Nanobody edits against a BetI-type repressor domain

The binder covers a largely helical surface on the C-terminal domain of a BetI-type transcriptional repressor from Microbacterium, where nonpolar and charged side chains lie side by side. Nothing here was measured: every structure and every effect on binding is a model's prediction.

Target: MTTAADDVLQLGIVERNLDRRELVRMFSIVSAEATDPGHEAHDWLRQRYARVIADYAGAIAADRAAGRIDPPVGDDTALAALVITGWEGVQIRWLADDSDPVAAMSLLLSSALRPRAA

Starting nanobody: QVQLQESGGGLVQAGGSLRLSCAASGTISSLGYMGWYRQAPGKERELVAGILGDRYTLYADSVKSRFTISRDNAKNTVYLQMNSLKPEDTAVYYCAAADGPLFSNVYWGQGTQVTVSS

This is the structural model for those sequences.
């Protein structure tokens, strides 16, 4: 059984092993432009955040209920938003300077979600 | 787990048309991404056309006005109508899809060859 934190770390590993750079770059550019309320993708961006934050908050809640994590914050939606927006920042850094997305996300996840040792 | 299957490639004379199809074996969210990429010999894989959700489309400058992307969410299928084909459009065309939190689920098809003879 994988945790929500494991899923995010696996994404970082996939990025190192598969060339996803063009897809990530396209998503980052469109997302930045779509912050303008007049942009054609604005509603898509708003709905995407609502969906992915809700989905990830559910994964965090399941891990919490199972005792797999011990976050210092009780608000699973806020934790999900932190992880998702942090991951987007990690991706932009990776595109800019080839920083290691796994190392950056491991620090964020250990701090925010506090996975318990098996 | 989603698998993508491309069809519709082949050999065509310059000025001709082809319609590519890509069927997903599972559901790609209506807020997800589907797109077409191509790779010619000795060149990097490049975006041809993409659709975010069911409405926002984007195209490479080299194919604007000639190619049209569309998506049938009920069939989990994306189409690429290619008109006024040129020898420079010769490439292997790959379908891509992305879904899930952080667009963590990324899928690639095996590719279909398009050859445009002069």

Residues are numbered sequentially along each chain, not by an antibody scheme. Each step edits the parent sequence, the best nanobody so far, and is compared with it.

1. How does S29→Q + L31→Y in CDR1 compare with the parent sequence? It probably matches it. Q29 gives up serine's hydrogen bond to target R51 and only grazes D55. Y31 keeps the backbone hydrogen bond to target W44 and the contact with R51, trading Q47 for R48 and V52. Neither edit is kept.

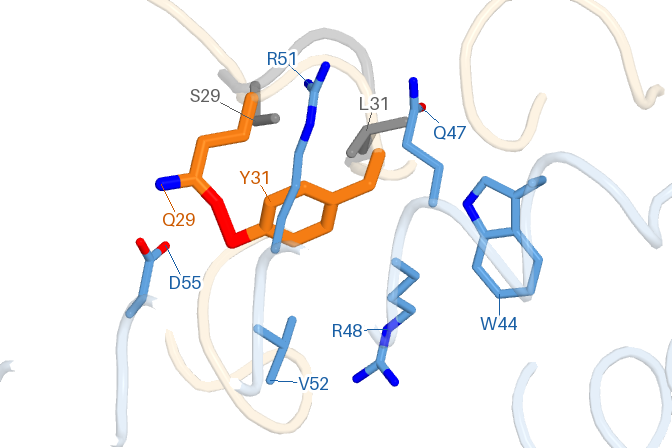
S29→Q + L31→Y near target W44, R48, R51 and D55, with old side chains gray, new ones orange and target residues blue. Here and below, any dashes link polar atoms that lie close in one sampled model; the text counts only contacts that most of the models share.

2. Is S29→L + L52→G worth making? Probably not; binding is predicted to fall sharply, and the complex cannot be modelled reliably. Leucine cannot make S29's side-chain hydrogen bond to target R51, while glycine removes the CDR2 side chain that rests on target F27, V30 and W44. Either loss could contribute.

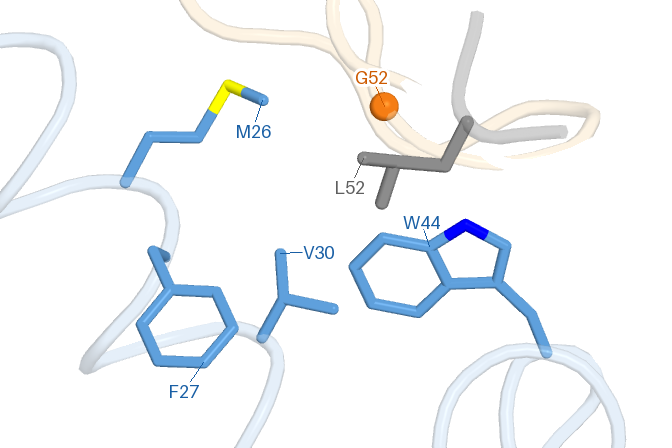
L52→G beside target M26, F27, V30 and W44.

3. Does F103→W + V106→Y in CDR3 weaken the interaction? No, it is predicted to tighten. W103 keeps phenylalanine's contacts with target F27, W44 and R48, adding L23 and a backbone hydrogen bond to R20. Y106 lies against target R20 but loses valine's contact with L23. Binder R45 also gains a salt bridge to target D19. The larger rings may fill the site better, and both are carried forward.

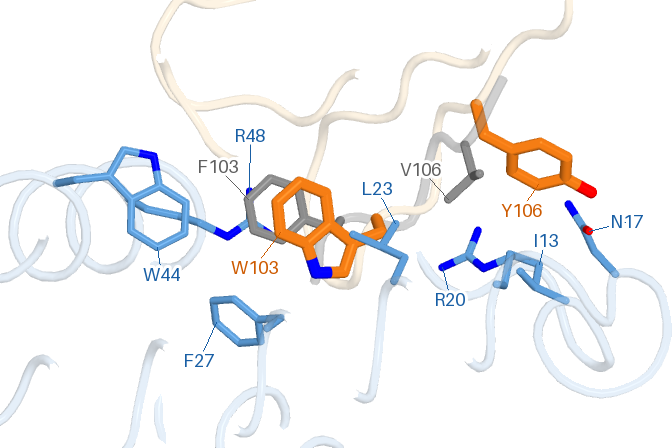
F103→W + V106→Y with target R20, L23, F27, W44 and R48.

4. What is the verdict on Y33→N + Y106→R? Strongly detrimental, by prediction, with no trustworthy binding arrangement. In the parent sequence, Y33 of CDR1 covers target L23 and M26, and Y106 meets R20. Asparagine offers less nonpolar surface and arginine would bring like charge near target R20, but their effects cannot be separated.

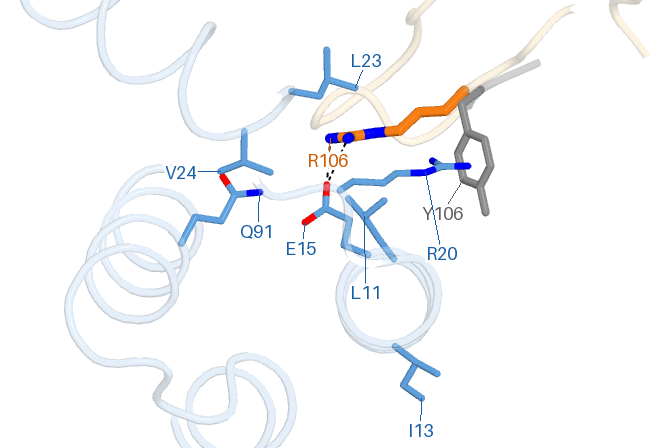
Y106→R near target E15, R20 and L23.

5. Does L31→I + W103→F favour binding or disfavour it? The model disfavours it heavily. L31 touches target Q47 and R51 and hydrogen-bonds to W44 through its backbone, whereas I31 holds no lasting contact. F103 retains target F27, W44 and R48 but loses L23 and the bond to R20. Nearby, binder G100 and L102 also lose backbone hydrogen bonds.

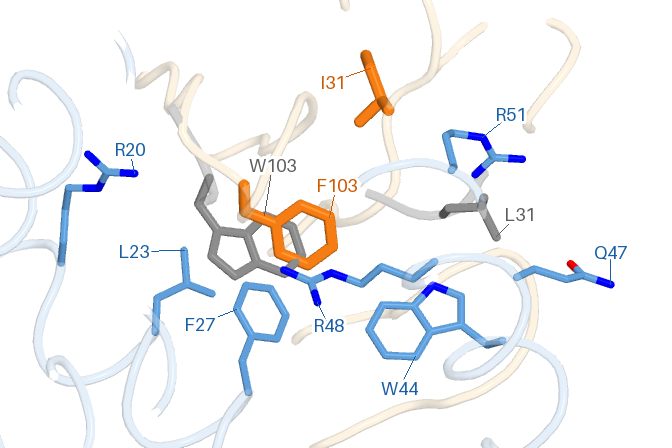
L31→I + W103→F with target R20, L23, F27, W44 and R51.

6. Is L102→F in CDR3 expected to increase affinity? Yes, an increase is expected. Leucine touches target I84 and W87; phenylalanine keeps these and extends to target Y56 and V83. Fuller burial in this hydrophobic pocket seems to outweigh losing the residue's backbone hydrogen bond to target R20 and the salt bridge from binder R45. F102 joins the parent sequence.

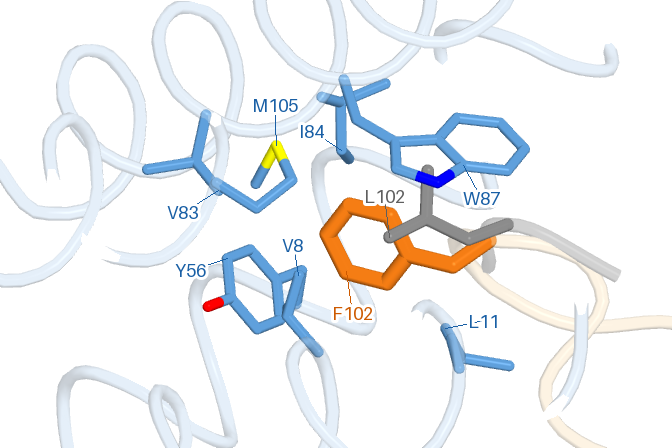
L102→F among target Y56, V83, I84 and W87.

7. How does Y33→P + L52→R fare against the parent sequence? It probably performs far worse, and the model finds no convincing way to dock it. Proline removes the ring touching target L23 and constrains the backbone. Arginine brings charge where leucine meets the nonpolar target residues M26, F27, V30 and W44. Either could be disruptive.

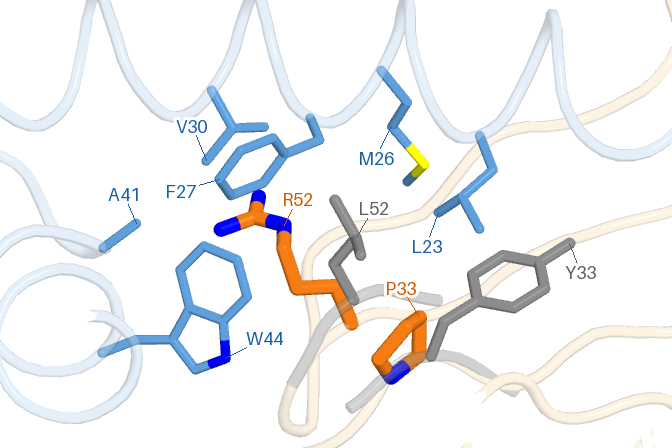
Y33→P + L52→R, laid onto the parent sequence's pose, near target L23, M26, F27, V30 and W44.

8. Is Y106→G worthwhile? Probably not; a fall in binding is predicted. In the current parent sequence, tyrosine lies against target R20 and L23, while glycine only brushes R20. New polar links from binder S29 and D99 to target R51 apparently cannot replace the ring's packing.

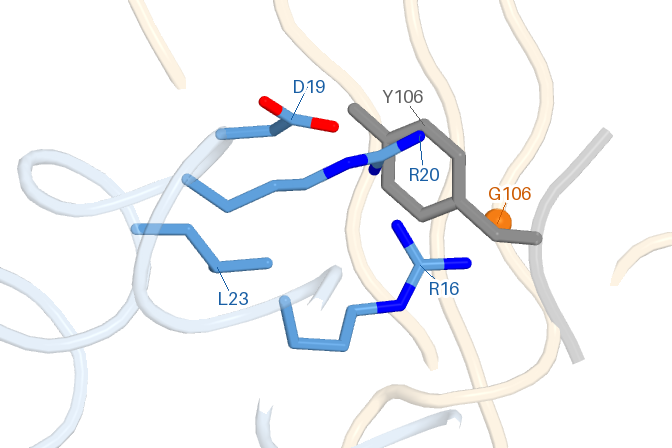
Y106→G near target D19, R20 and L23.

9. Does A98→L + W103→F in CDR3 weaken the interaction? Yes, it is predicted to. Leucine, like alanine, makes only glancing contact with the target. F103 preserves tryptophan's partners, target R20, L23, F27, R48 and W87, although binder Y106 slips off target R20 and binder P101 off D55. The contacts at the edited positions do not explain the decline.

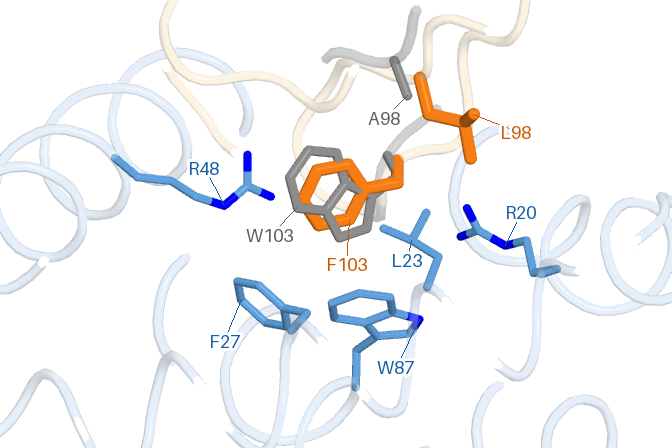
A98→L + W103→F with target R20, L23, F27, R48 and W87.

10. What is the verdict on G50→F + Y106→N? It is predicted to be detrimental. In CDR2, glycine skims target M26, whereas F50 reaches L23. N106 hydrogen-bonds to target R20 but lets go of L23. Binder W103 also loses L23 and its bond to R20, so the new contacts may come at the expense of established ones.

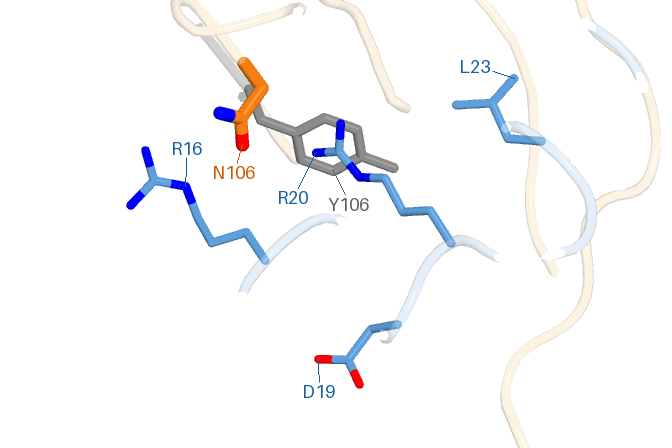
Y106→N near target D19, R20 and L23.

11. Does W103→M favour binding or disfavour it? It strongly disfavours predicted binding. Tryptophan spans target L23, F27, R48 and W87 and hydrogen-bonds to R20 through its backbone; methionine keeps only F27. Binder G100 and P101 lose contacts too, suggesting that a broad ring here helps seat CDR3.

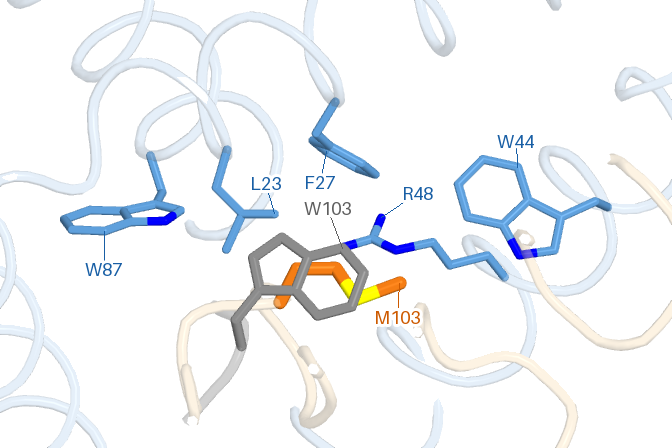
W103→M among target L23, F27, W44, R48 and W87.

12. Is L52→T expected to increase affinity? No; a decrease is expected. Leucine covers target M26, F27, V30 and W44, while the shorter, more polar threonine reaches only W44. A new hydrogen bond from binder Y56 to target E33 does not appear to make up for exposing this greasy patch.

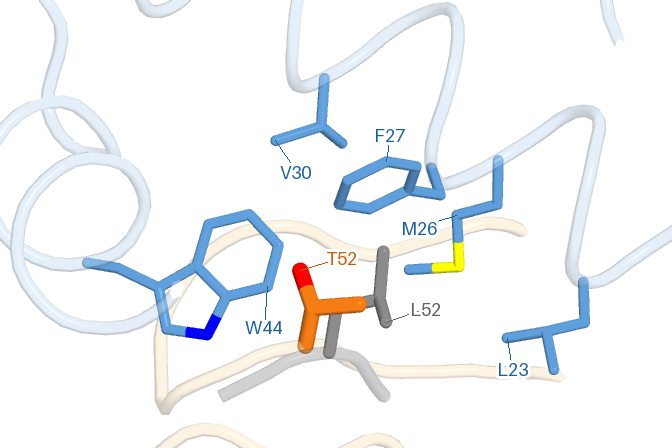
L52→T beside target M26, F27, V30 and W44.

13. How does L52→F + L58→F in CDR2 measure up to the parent sequence? It probably outperforms it. F52 retains target M26, F27, V30 and W44 and adds L23, while F58 meets target M26 as leucine does. Wider nonpolar coverage is a plausible reason, though neither edit is tested alone. Both are carried forward.

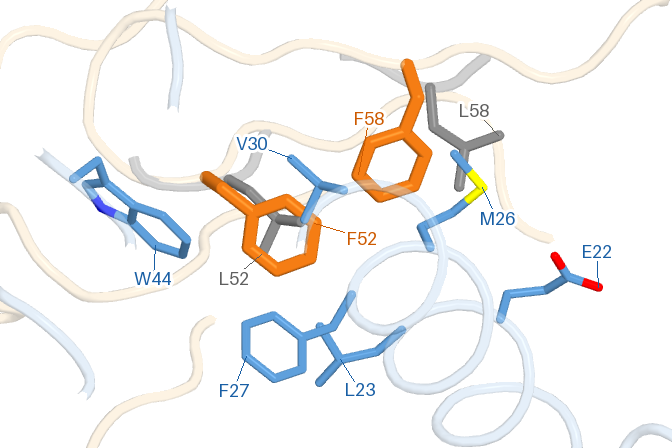
L52→F + L58→F against target L23, M26, F27, V30 and W44.

14. Is L31→Y + F52→H worth making? Probably not; the predicted loss of binding is large. Y31 gains a hydrogen bond to target Q47 but loses leucine's contact with R51 and backbone bond to R48. H52 keeps target F27 and W44 but releases L23, M26 and V30. Since Y31 is tolerated in step 1, the polar histidine is the likelier cause, though the parent sequence has since changed.

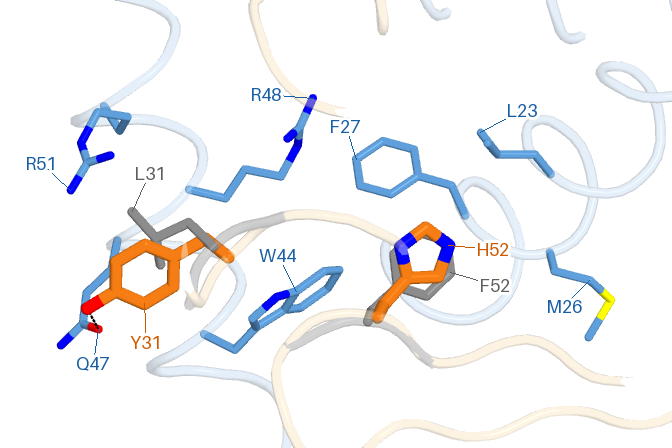
L31→Y + F52→H with target L23, M26, F27, W44, Q47 and R48.

15. Does L31→W weaken the interaction? Yes, according to the model. Leucine nestles against target Q47, R48 and R51, with a backbone hydrogen bond to R48; tryptophan only skims W44 and R51. Binder S30 also loses its backbone bond to target W44. The double ring may be too bulky for CDR1 to settle here.

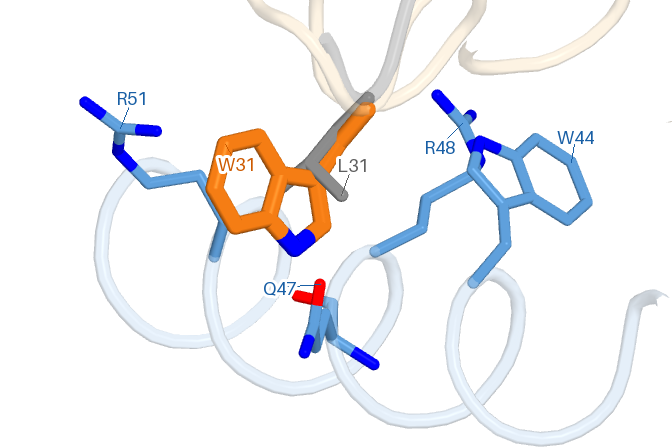
L31→W near target W44, Q47, R48 and R51.

16. What is the verdict on F58→S + G100→S? The predicted effect is highly detrimental. Neither serine stays in touch with the target, so F58's contact with target M26 and G100's backbone hydrogen bond to target R48 both vanish. Glycine may permit a CDR3 turn that serine resists, but the lost ring could matter as much.

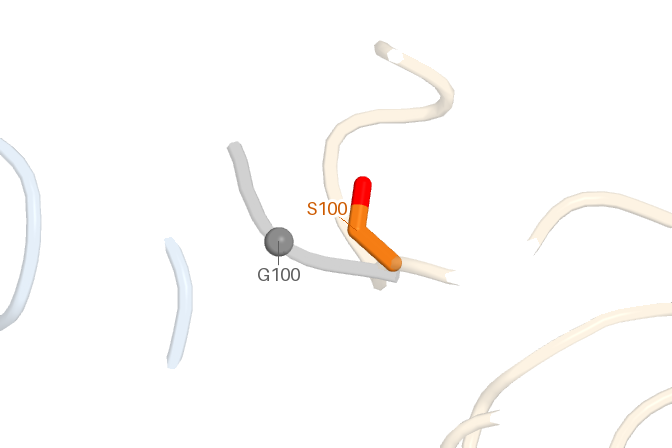
G100→S, with no target residue close enough to be drawn.

17. Does Y33→L + F58→G favour binding or disfavour it? The prediction is strongly against it. L33 still touches target L23, as tyrosine does, but G58 scarcely reaches target M26. Together with step 16, this hints that position 58 needs a substantial nonpolar side chain, without clearing L33.

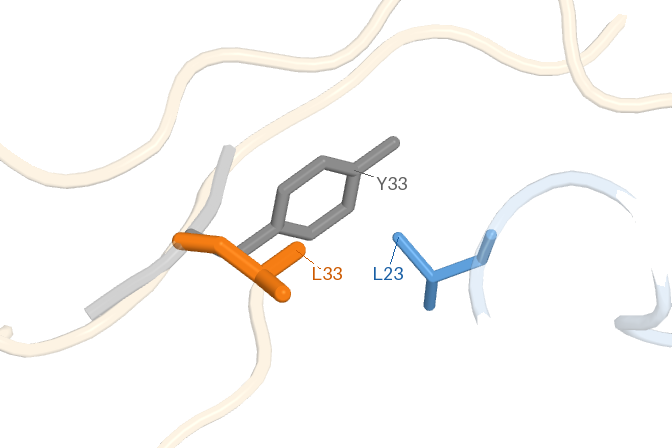
Y33→L beside target L23.

The best design overall comes from step 13 and carries L52→F + L58→F + L102→F + F103→W + V106→Y. Its predicted binding is far better than the starting nanobody's, and its interface is modelled with confidence.

Final nanobody: QVQLQESGGGLVQAGGSLRLSCAASGTISSLGYMGWYRQAPGKERELVAGIFGDRYTFYADSVKSRFTISRDNAKNTVYLQMNSLKPEDTAVYYCAAADGPFWSNYYWGQGTQVTVSS

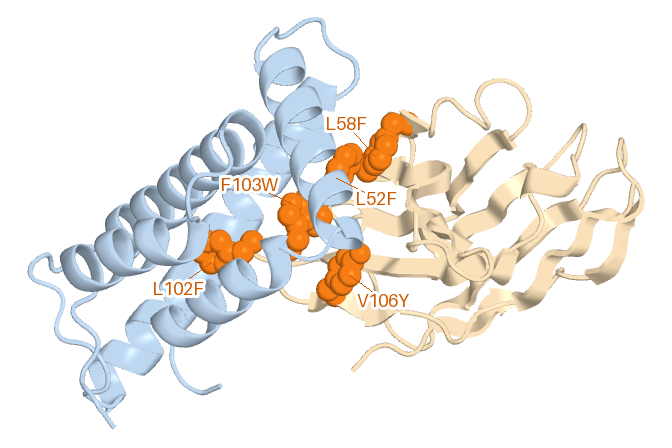
The final complex, with the target pale blue, the binder pale orange and side chains that differ from the start as orange spheres.

The predictions favour aromatic side chains over this target's nonpolar patches. In CDR3, they favour phenylalanine at 102 for the pocket of target Y56, V83, I84 and W87, tryptophan at 103 across target L23, F27, W44 and R48, and tyrosine at 106 against target R20 and L23. In CDR2, they favour phenylalanines at 52 and 58 as a pair, covering the patch around target M26. They also support keeping binder L31 and G100, whose backbones bond to target R48, and Y33, although edits at 33 and 100 are only tried in combination.

The models argue against small or polar residues at binder positions 52 and 58, glycine at 106, methionine at 103 and tryptophan at 31. An extra hydrogen bond or salt bridge does not rescue predicted binding in the designs that give up this close nonpolar fit.